Q: The target is the protein component of ribonuclease P from Fastidiosibacteraceae, with this sequence: MLRNTLAKENILRGNEISAAFDHIFHKIYTPHFSFLIAEKSDEIPAVGVIIAKKKVKSAVKRNLCRRLIKESFRRHKHLFVGKAVVAIATKSAKSAQKGELWQSLEQFISASEVL

The starting design is a 75-residue minibinder: SKAKLEAMEKQAESYKEIMKILREAFGPDPDKALAEIGDDEEVAEDYRLYRDLMKRFNAFMAEFKAFLASGGDDD

A model of the two together, with the target as the first chain:
Amino acid sequence: MLRNTLAKENILRGNEISAAFDHIFHKIYTPHFSFLIAEKSDEIPAVGVIIAKKKVKSAVKRNLCRRLIKESFRRHKHLFVGKAVVAIATKSAKSAQKGELWQSLEQFISASEVL
Amino acid sequence: SKAKLEAMEKQAESYKEIMKILREAFGPDPDKALAEIGDDEEVAEDYRLYRDLMKRFNAFMAEFKAFLASGGDDD
Repeated sequence: MLRNTLAKENILRGNEISAAFDHIFHKIYTPHFSFLIAEKSDEIPAVGVIIAKKKVKSAVKRNLCRRLIKESFRRHKHLFVGKAVVAIATKSAKSAQKGELWQSLEQFISASEVL
Repeated sequence: SKAKLEAMEKQAESYKEIMKILREAFGPDPDKALAEIGDDEEVAEDYRLYRDLMKRFNAFMAEFKAFLASGGDDD
């Protein structure tokens, strides 16, 4: 049913991220990311990524984090029908290798499967 | 009313948890941080989002305090 792609509708914009904070019903904490999960009024799964420059100063690292989060979400959109996910990088993402970042994303997906 | 109090308490607890996460990620002063950002518009947007959330959270907490001071009455 859902394609494994990220269209514009699958990406939360600033005001959509702001609105999601009023409907958070679940929180998943991993070493490198905190995930806030909100109910949406429509069925379209969507993800937003928040990374503080002060905590992740390398633009290359910030872009890697955004890309990996979006890729993990893209692969598992079926878990988030009717949900908005806000991913927030922790300070430990600053020095994490790609494999470590993926491990946090695997924890996020596993916790989401048992909701 | 009791229903309104319960809803406001639930929202206040959620906002407290969320703002703790955001404060750890962004620090306590988004305006100072924004003045120092110069190269990544996506990051600048995130700090502006955090600033606006702080304003909304503080406005809600002021409303909640006023509601409690009134004994929980609606108007």

Where do the two meet?

A: The binder's first and third helices, and the loop before the third, cover a patch of mixed chemistry. The target offers hydrophobic I17, F21, I24, L36, I50 and I88, polar S18, acidic D22, and basic K27, K53, K54, K55, R62 and R66. All structures and binding effects here are computed predictions rather than measurements. Each design is compared with the parent sequence, meaning the best so far, and substitutions are always in the binder.

Q: Take F26Y/R56Y. F26, in the first helix, rests against target I50 and A52. R56, in the third, hydrogen-bonds to target S18 and forms a salt bridge with target D22. What happens?

A: The pair is predicted to be harmful, and no reliable binding pose emerges. Tyrosine cannot keep the salt bridge at 56, and at 26 it brings a hydroxyl to a nonpolar contact. Either could be responsible.

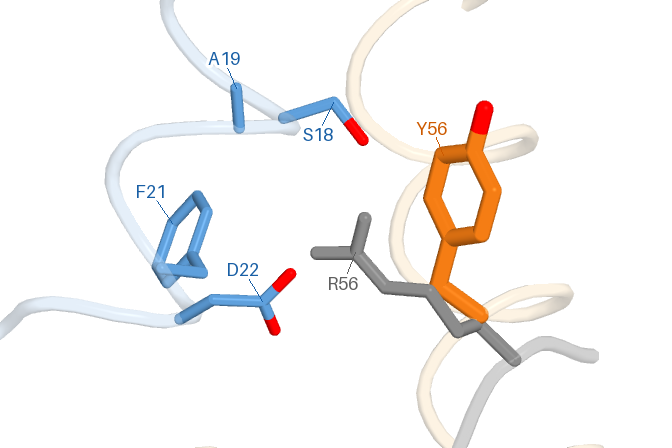
R56Y laid onto the parent's pose near target S18, F21 and D22, with the old side chain gray, the new one orange and target residues blue. Only one of the repeated predictions is pictured each time, with dashes for its possible hydrogen bonds; some don't hold up in repeat predictions, and the text doesn't count them.

Q: What about E17R/I18A/Y47R? E17 pairs with target K27, I18 nestles against target F21, I24 and L36, and Y47 lies along target A52 and K53, with hydrogen bonds to the nearby backbone.

A: It scores far below the parent sequence, with no dependable placement. Arginines beside target lysines and a shrunken hydrophobic side chain are all plausible causes.

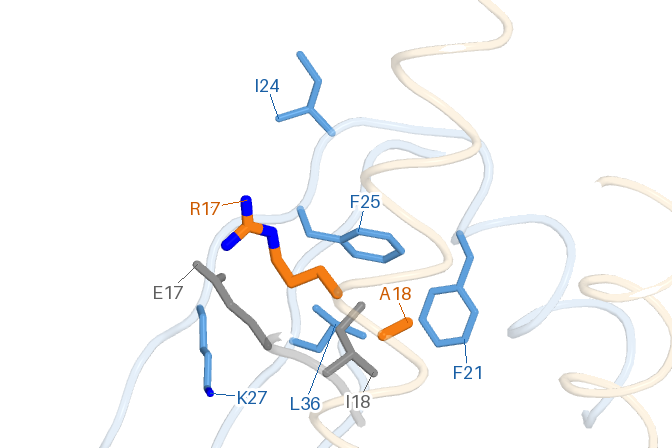
I18A and E17R with target F21, I24, K27 and L36.

Q: G38D changes a loop glycine that has no lasting contact with the target. Does that matter?

A: It is predicted to be harmless, though no improvement. The aspartate finds no partner either.

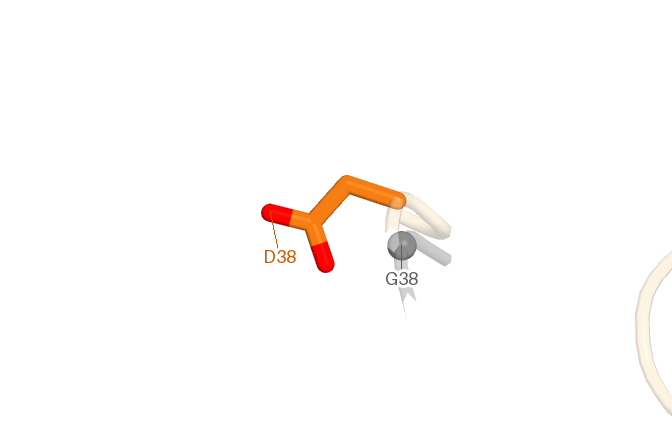
G38D, with no target residue close enough to draw.

Q: And Q11W/D39E? Q11, in the first helix, only grazes target F21 and D22, while D39 in the loop makes no regular contact.

A: This design scores below the parent sequence, and its pose is uncertain. A bulky tryptophan may crowd the edge of the site, but D39E cannot be ruled out.

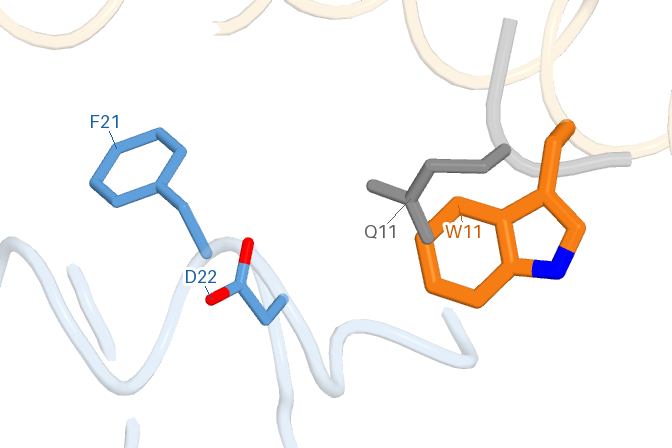
Q11W beside target F21 and D22.

Q: Consider A25E/E36Q/R56T. A25 brushes target A52, K55, I88 and A89. E36, in the second helix, has no steady partner, and R56 holds target S18 and D22.

A: The combination is predicted to be very harmful, leaving no convincing complex. Threonine is short and uncharged, so losing the salt bridge at 56 is one possible reason.

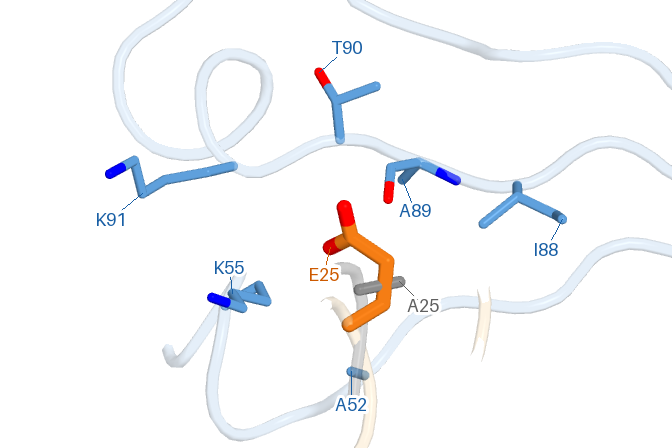
A25E among target A52, K55, I88, T90 and K91.

Q: What does A25E do alone, replacing that lightly touching alanine?

A: It scores level with the parent sequence and is not kept. The glutamate lies against target I88 and T90 and hydrogen-bonds to the backbone of target K91, for no net gain. That points to E36Q, R56T or the combination as the previous design's problem.

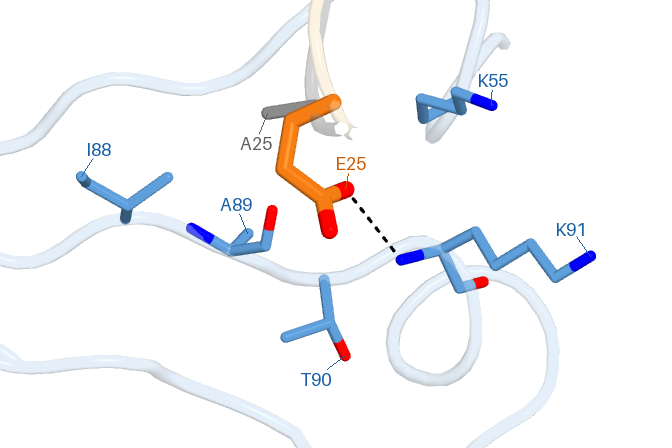
A25E near target K55, I88, T90 and K91.

Q: Q11K alters the glutamine that skims target F21 and D22. How does it fare?

A: It is predicted to be helpful, and becomes the parent sequence. The lysine makes no steady contact itself. Elsewhere, binder E36 pairs with target K54, binder I18 shifts from target L36 to K27, and binder R56 loses a hydrogen bond to target S18. Positive charge near target D22 may help, but the contacts do not establish that.

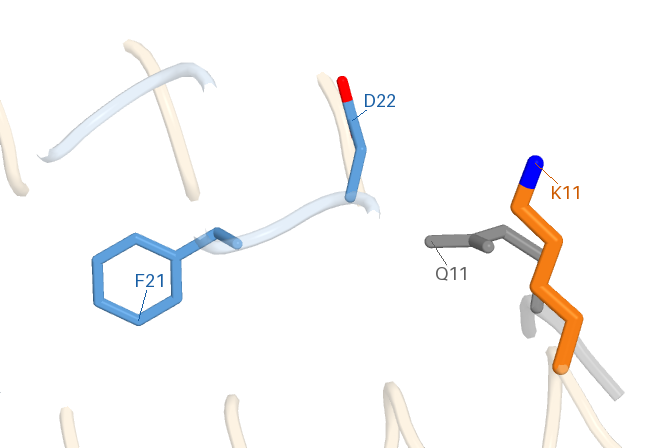
Q11K with target F21 and D22.

Q: E45H/D46S/R56L all lie in the third helix. E45 just reaches target G14, D46 sits against target I50 and bonds to the backbone of I51, and R56 engages target D22 and the S18 backbone. What is the result?

A: It falls far below the parent sequence and cannot be placed with confidence. The design strips charges from one helix, including those of D46 and R56, which probably costs their polar interactions.

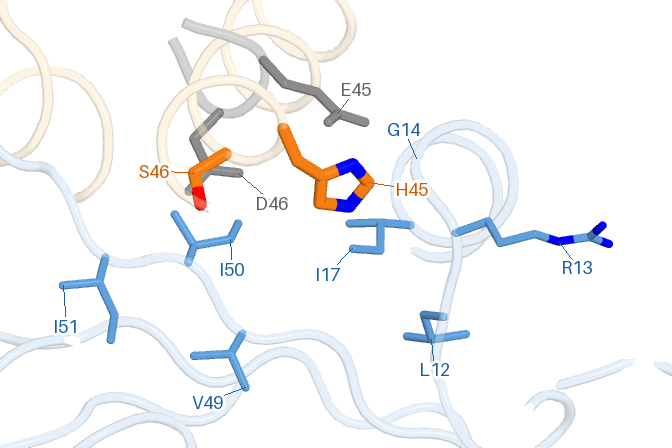
D46S and E45H near target R13, G14, I17, I50 and I51.

Q: R23I replaces a first-helix arginine with no steady target contact. Any effect?

A: It scores above the parent sequence and is carried forward. Isoleucine also stays clear of the target, while neighboring binder E24 regains a backbone hydrogen bond to target K55 and binder E36 loses its salt bridge. Removing a positive charge may suit this basic region, though any effect appears indirect.

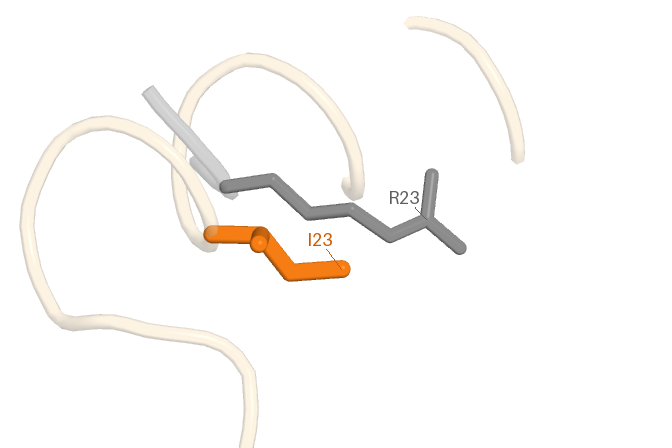
R23I, with no target residue within drawing range.

Q: How about I21R/E24D/E42W? I21 contacts target Y29 and I88, E24 makes that backbone bond to target K55, and E42 in the loop forms salt bridges with target R62 and R66.

A: Together they are predicted to be strongly harmful, and no trustworthy pose remains. Putting charge into a hydrophobic contact and removing the arginines' acidic partner both look costly, though neither is isolated.

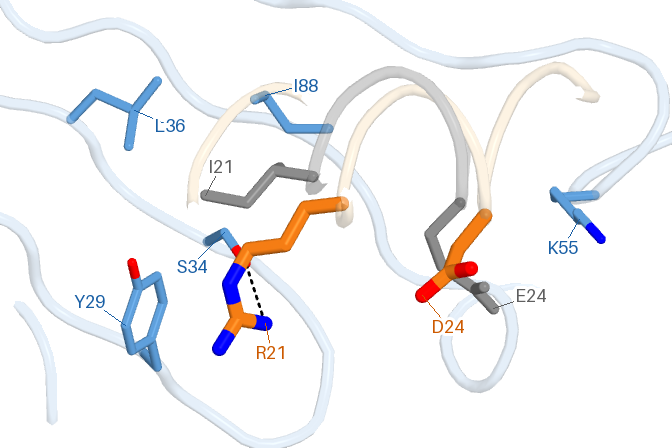
I21R and E24D with target Y29, L36, K55 and I88.

Q: In Y15K/R56K, both old residues contact target D22: Y15 by a hydrogen bond, and R56 by a salt bridge while also bonding to the target S18 backbone. What follows?

A: The pair is predicted to be helpful and becomes the parent sequence. Both lysines form salt bridges with target D22, and K56 hydrogen-bonds to the side chain and backbone of target S18. Binder L22 also takes over from F57 against target F21. Unlike the earlier replacements at 56, lysine preserves reach and charge, which probably matters, but the credit belongs to the pair.

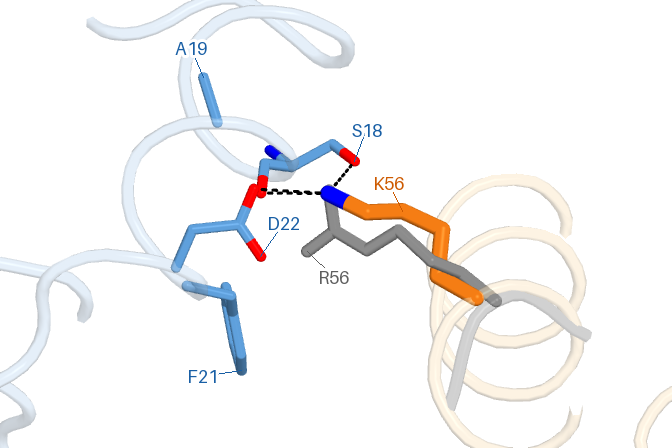
R56K beside target S18, F21 and D22.

Q: F26M changes the ring that rests against target I50 and A52. How does methionine do?

A: It scores far below the parent sequence. Methionine touches the same residues, and binder D46 even gains a salt bridge with target R66, so the contacts do not explain the drop.

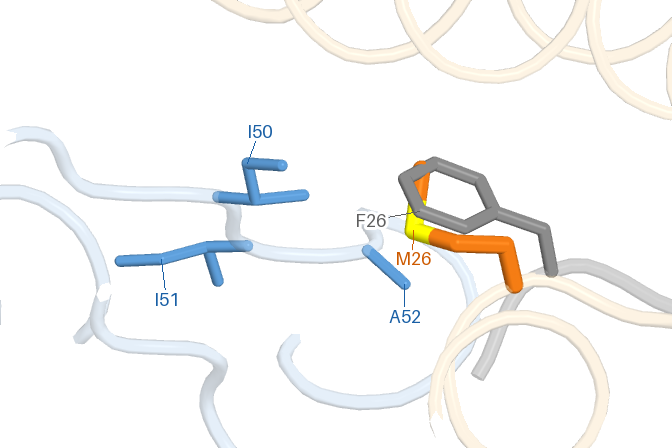
F26M with target I50, I51 and A52.

Q: And E24D/F26M, which changes that ring and also shortens the residue whose backbone bonds to target K55?

A: This too is predicted to be very harmful. Both positions keep their contacts, but binder I37, D40 and Y47 stop leaning on target K53. F26M alone suffices for a large loss, so E24D need not be at fault.

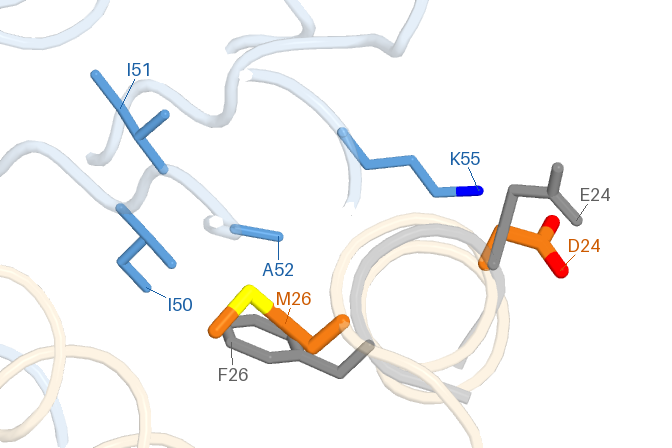
F26M and E24D near target I50, A52 and K55.

Q: What of K15Y/F26M/N58R? K15 pairs with target D22, F26 lies against target I50 and A52, and N58 in the third helix has no steady contact.

A: It scores above the parent sequence, and all three substitutions are kept. The restored Y15 hydrogen-bonds to the backbone of target F21 and rests on target I24. M26 keeps the same partners, and R58 has none. Binder K11 now bonds to the target D22 backbone, and binder L22 moves from target F21 to I88. Methionine's effect evidently depends on context, perhaps on how the first helix sits, and no single substitution can claim the gain.

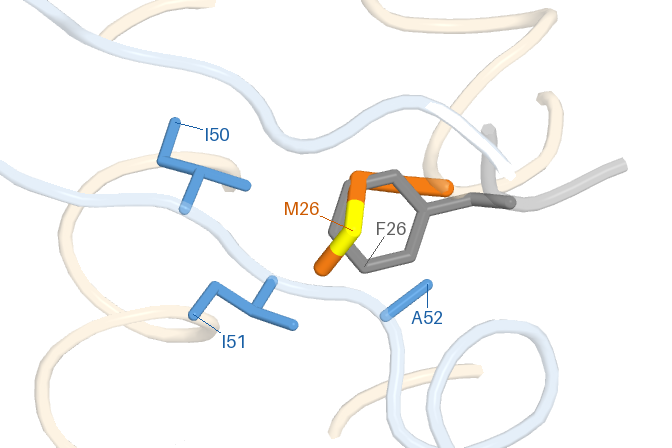
F26M alongside target I50, I51 and A52.

Q: Now V43Y/K56I. V43, in the third helix, touches target R62. K56 bonds to the backbone of target I17, S18 and A20, lies against F21 and pairs with D22. How does that turn out?

A: The prediction is that it is harmful. Y43 adds a hydrogen bond to target R62, but I56 only rests against target I17, S18 and D22, without the polar bonds. Binder Y15 and I18 also slide from target I24 to F25. The loss fits a preference for positive charge at 56, although V43Y may contribute.

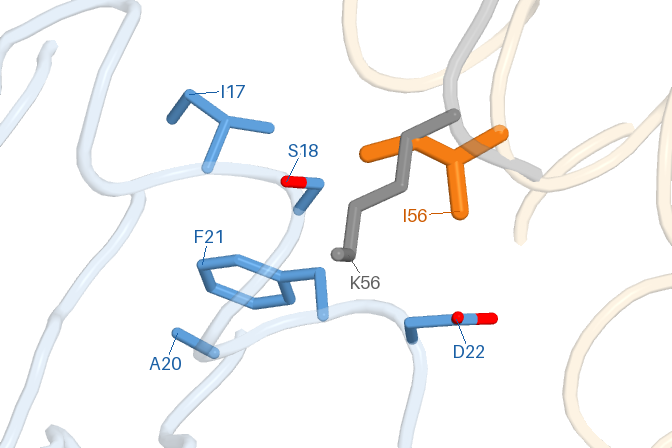
K56I with target I17, S18, A20, F21 and D22.

Q: E45Q neutralizes a glutamate that only brushes target R13. What does that do?

A: It lands far below the parent sequence. Glutamine has no steady contact, and binder K11 and Y15 lose their hydrogen bonds to the target backbone, with Y15 turning to the side chain of target D22. The acid may supply longer-range attraction to this basic target, which its slight contact would not reveal.

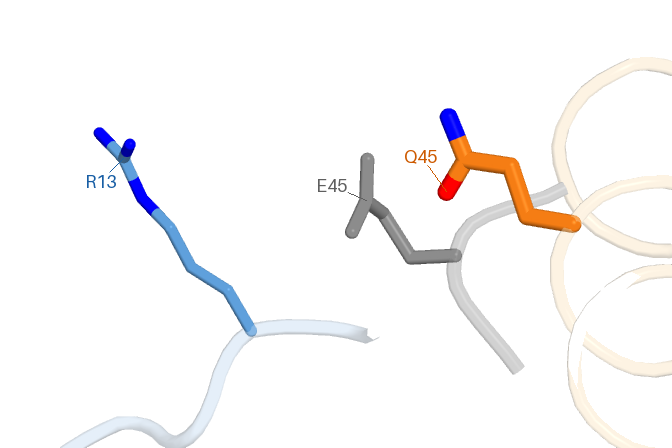
E45Q near target R13.

Q: What happens with L22K, at the first-helix leucine touching target I88?

A: It is predicted to be severely harmful, and the binder no longer has a well-defined pose. Lysine probably carries a charge into a hydrophobic pocket with nothing to offset it.

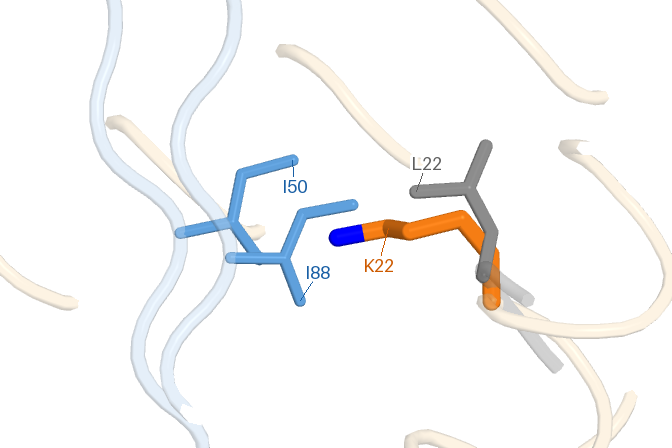
L22K laid onto the parent's pose, beside target I50 and I88.

Q: Take E24D/A62K. E24 now makes both a backbone hydrogen bond and a salt bridge to target K55, while A62 in the third helix has no regular partner. What is the outcome?

A: The pair is predicted to be harmless, and the parent sequence stays. Aspartate keeps both interactions with target K55, suggesting that either acid serves there, and K62 remains out of contact.

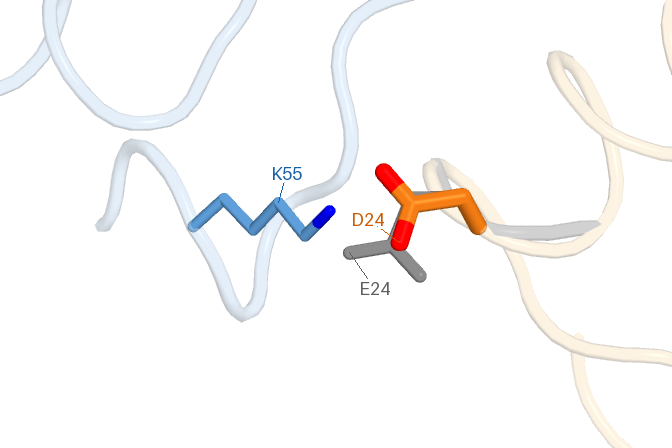
E24D with target K55.

Q: And E9K/A62K, where neither E9, in the first helix, nor A62 has a steady target contact?

A: That design scores far below the parent sequence. Neither lysine engages the target, yet binder K11 and Y15 lose their hydrogen bonds to its backbone. Since A62K was tolerated alongside E24D, E9K is the likelier cause, perhaps by adding positive charge against a basic target. The contacts do not settle it.

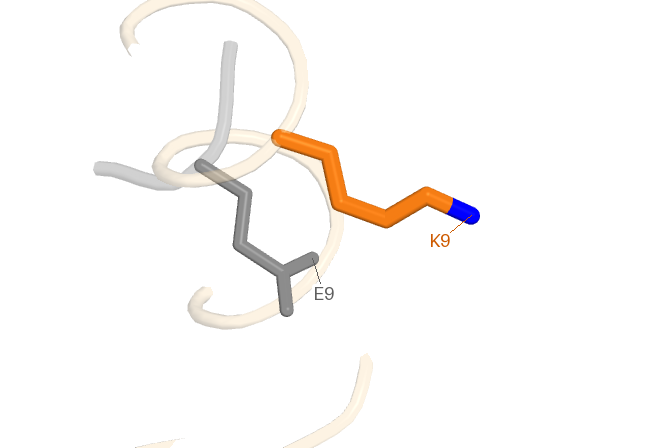
E9K, with no target residue near enough to show.

Q: Which design is best overall?

A: The one produced by K15Y/F26M/N58R. It differs from the start by Q11K/R23I/F26M/R56K/N58R and scores far above it, with a confidently predicted interface. Its sequence is: SKAKLEAMEKKAESYKEIMKILIEAMGPDPDKALAEIGDDEEVAEDYRLYRDLMKKFRAFMAEFKAFLASGGDDD

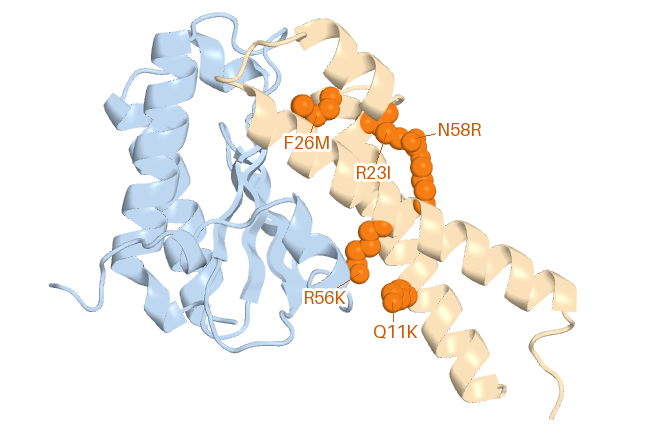
The whole final complex, with the target pale blue, the binder pale orange and the side chains that differ from the start as orange spheres.

Q: What does this target want from a binder?

A: The predictions favor a hydrophobic center ringed by matched charges. Binder I18, I21 and L22 cover target I24, L36, Y29 and I88, while binder L49, L53 and F57 cover target I17, V86 and F21. Binder Y47 and a nonpolar residue at 26 meet the stretch from target I50 to K53, though methionine at 26 is favored only together with Y15 and R58.

Binder position 56 does best with lysine or arginine, reaching target S18 and D22, and lysine at 11 helps nearby. Acids at binder 17, 24, 40, 42 and 46 complement target K27, K55, K53, R62 and R66, and E45 is worth keeping despite its slight contact.

The predictions argue against charge in the hydrophobic center, especially at 22, and against uncharged residues at 56. They also counsel caution in removing acids away from the interface, because a position with no direct contact can still change predicted binding.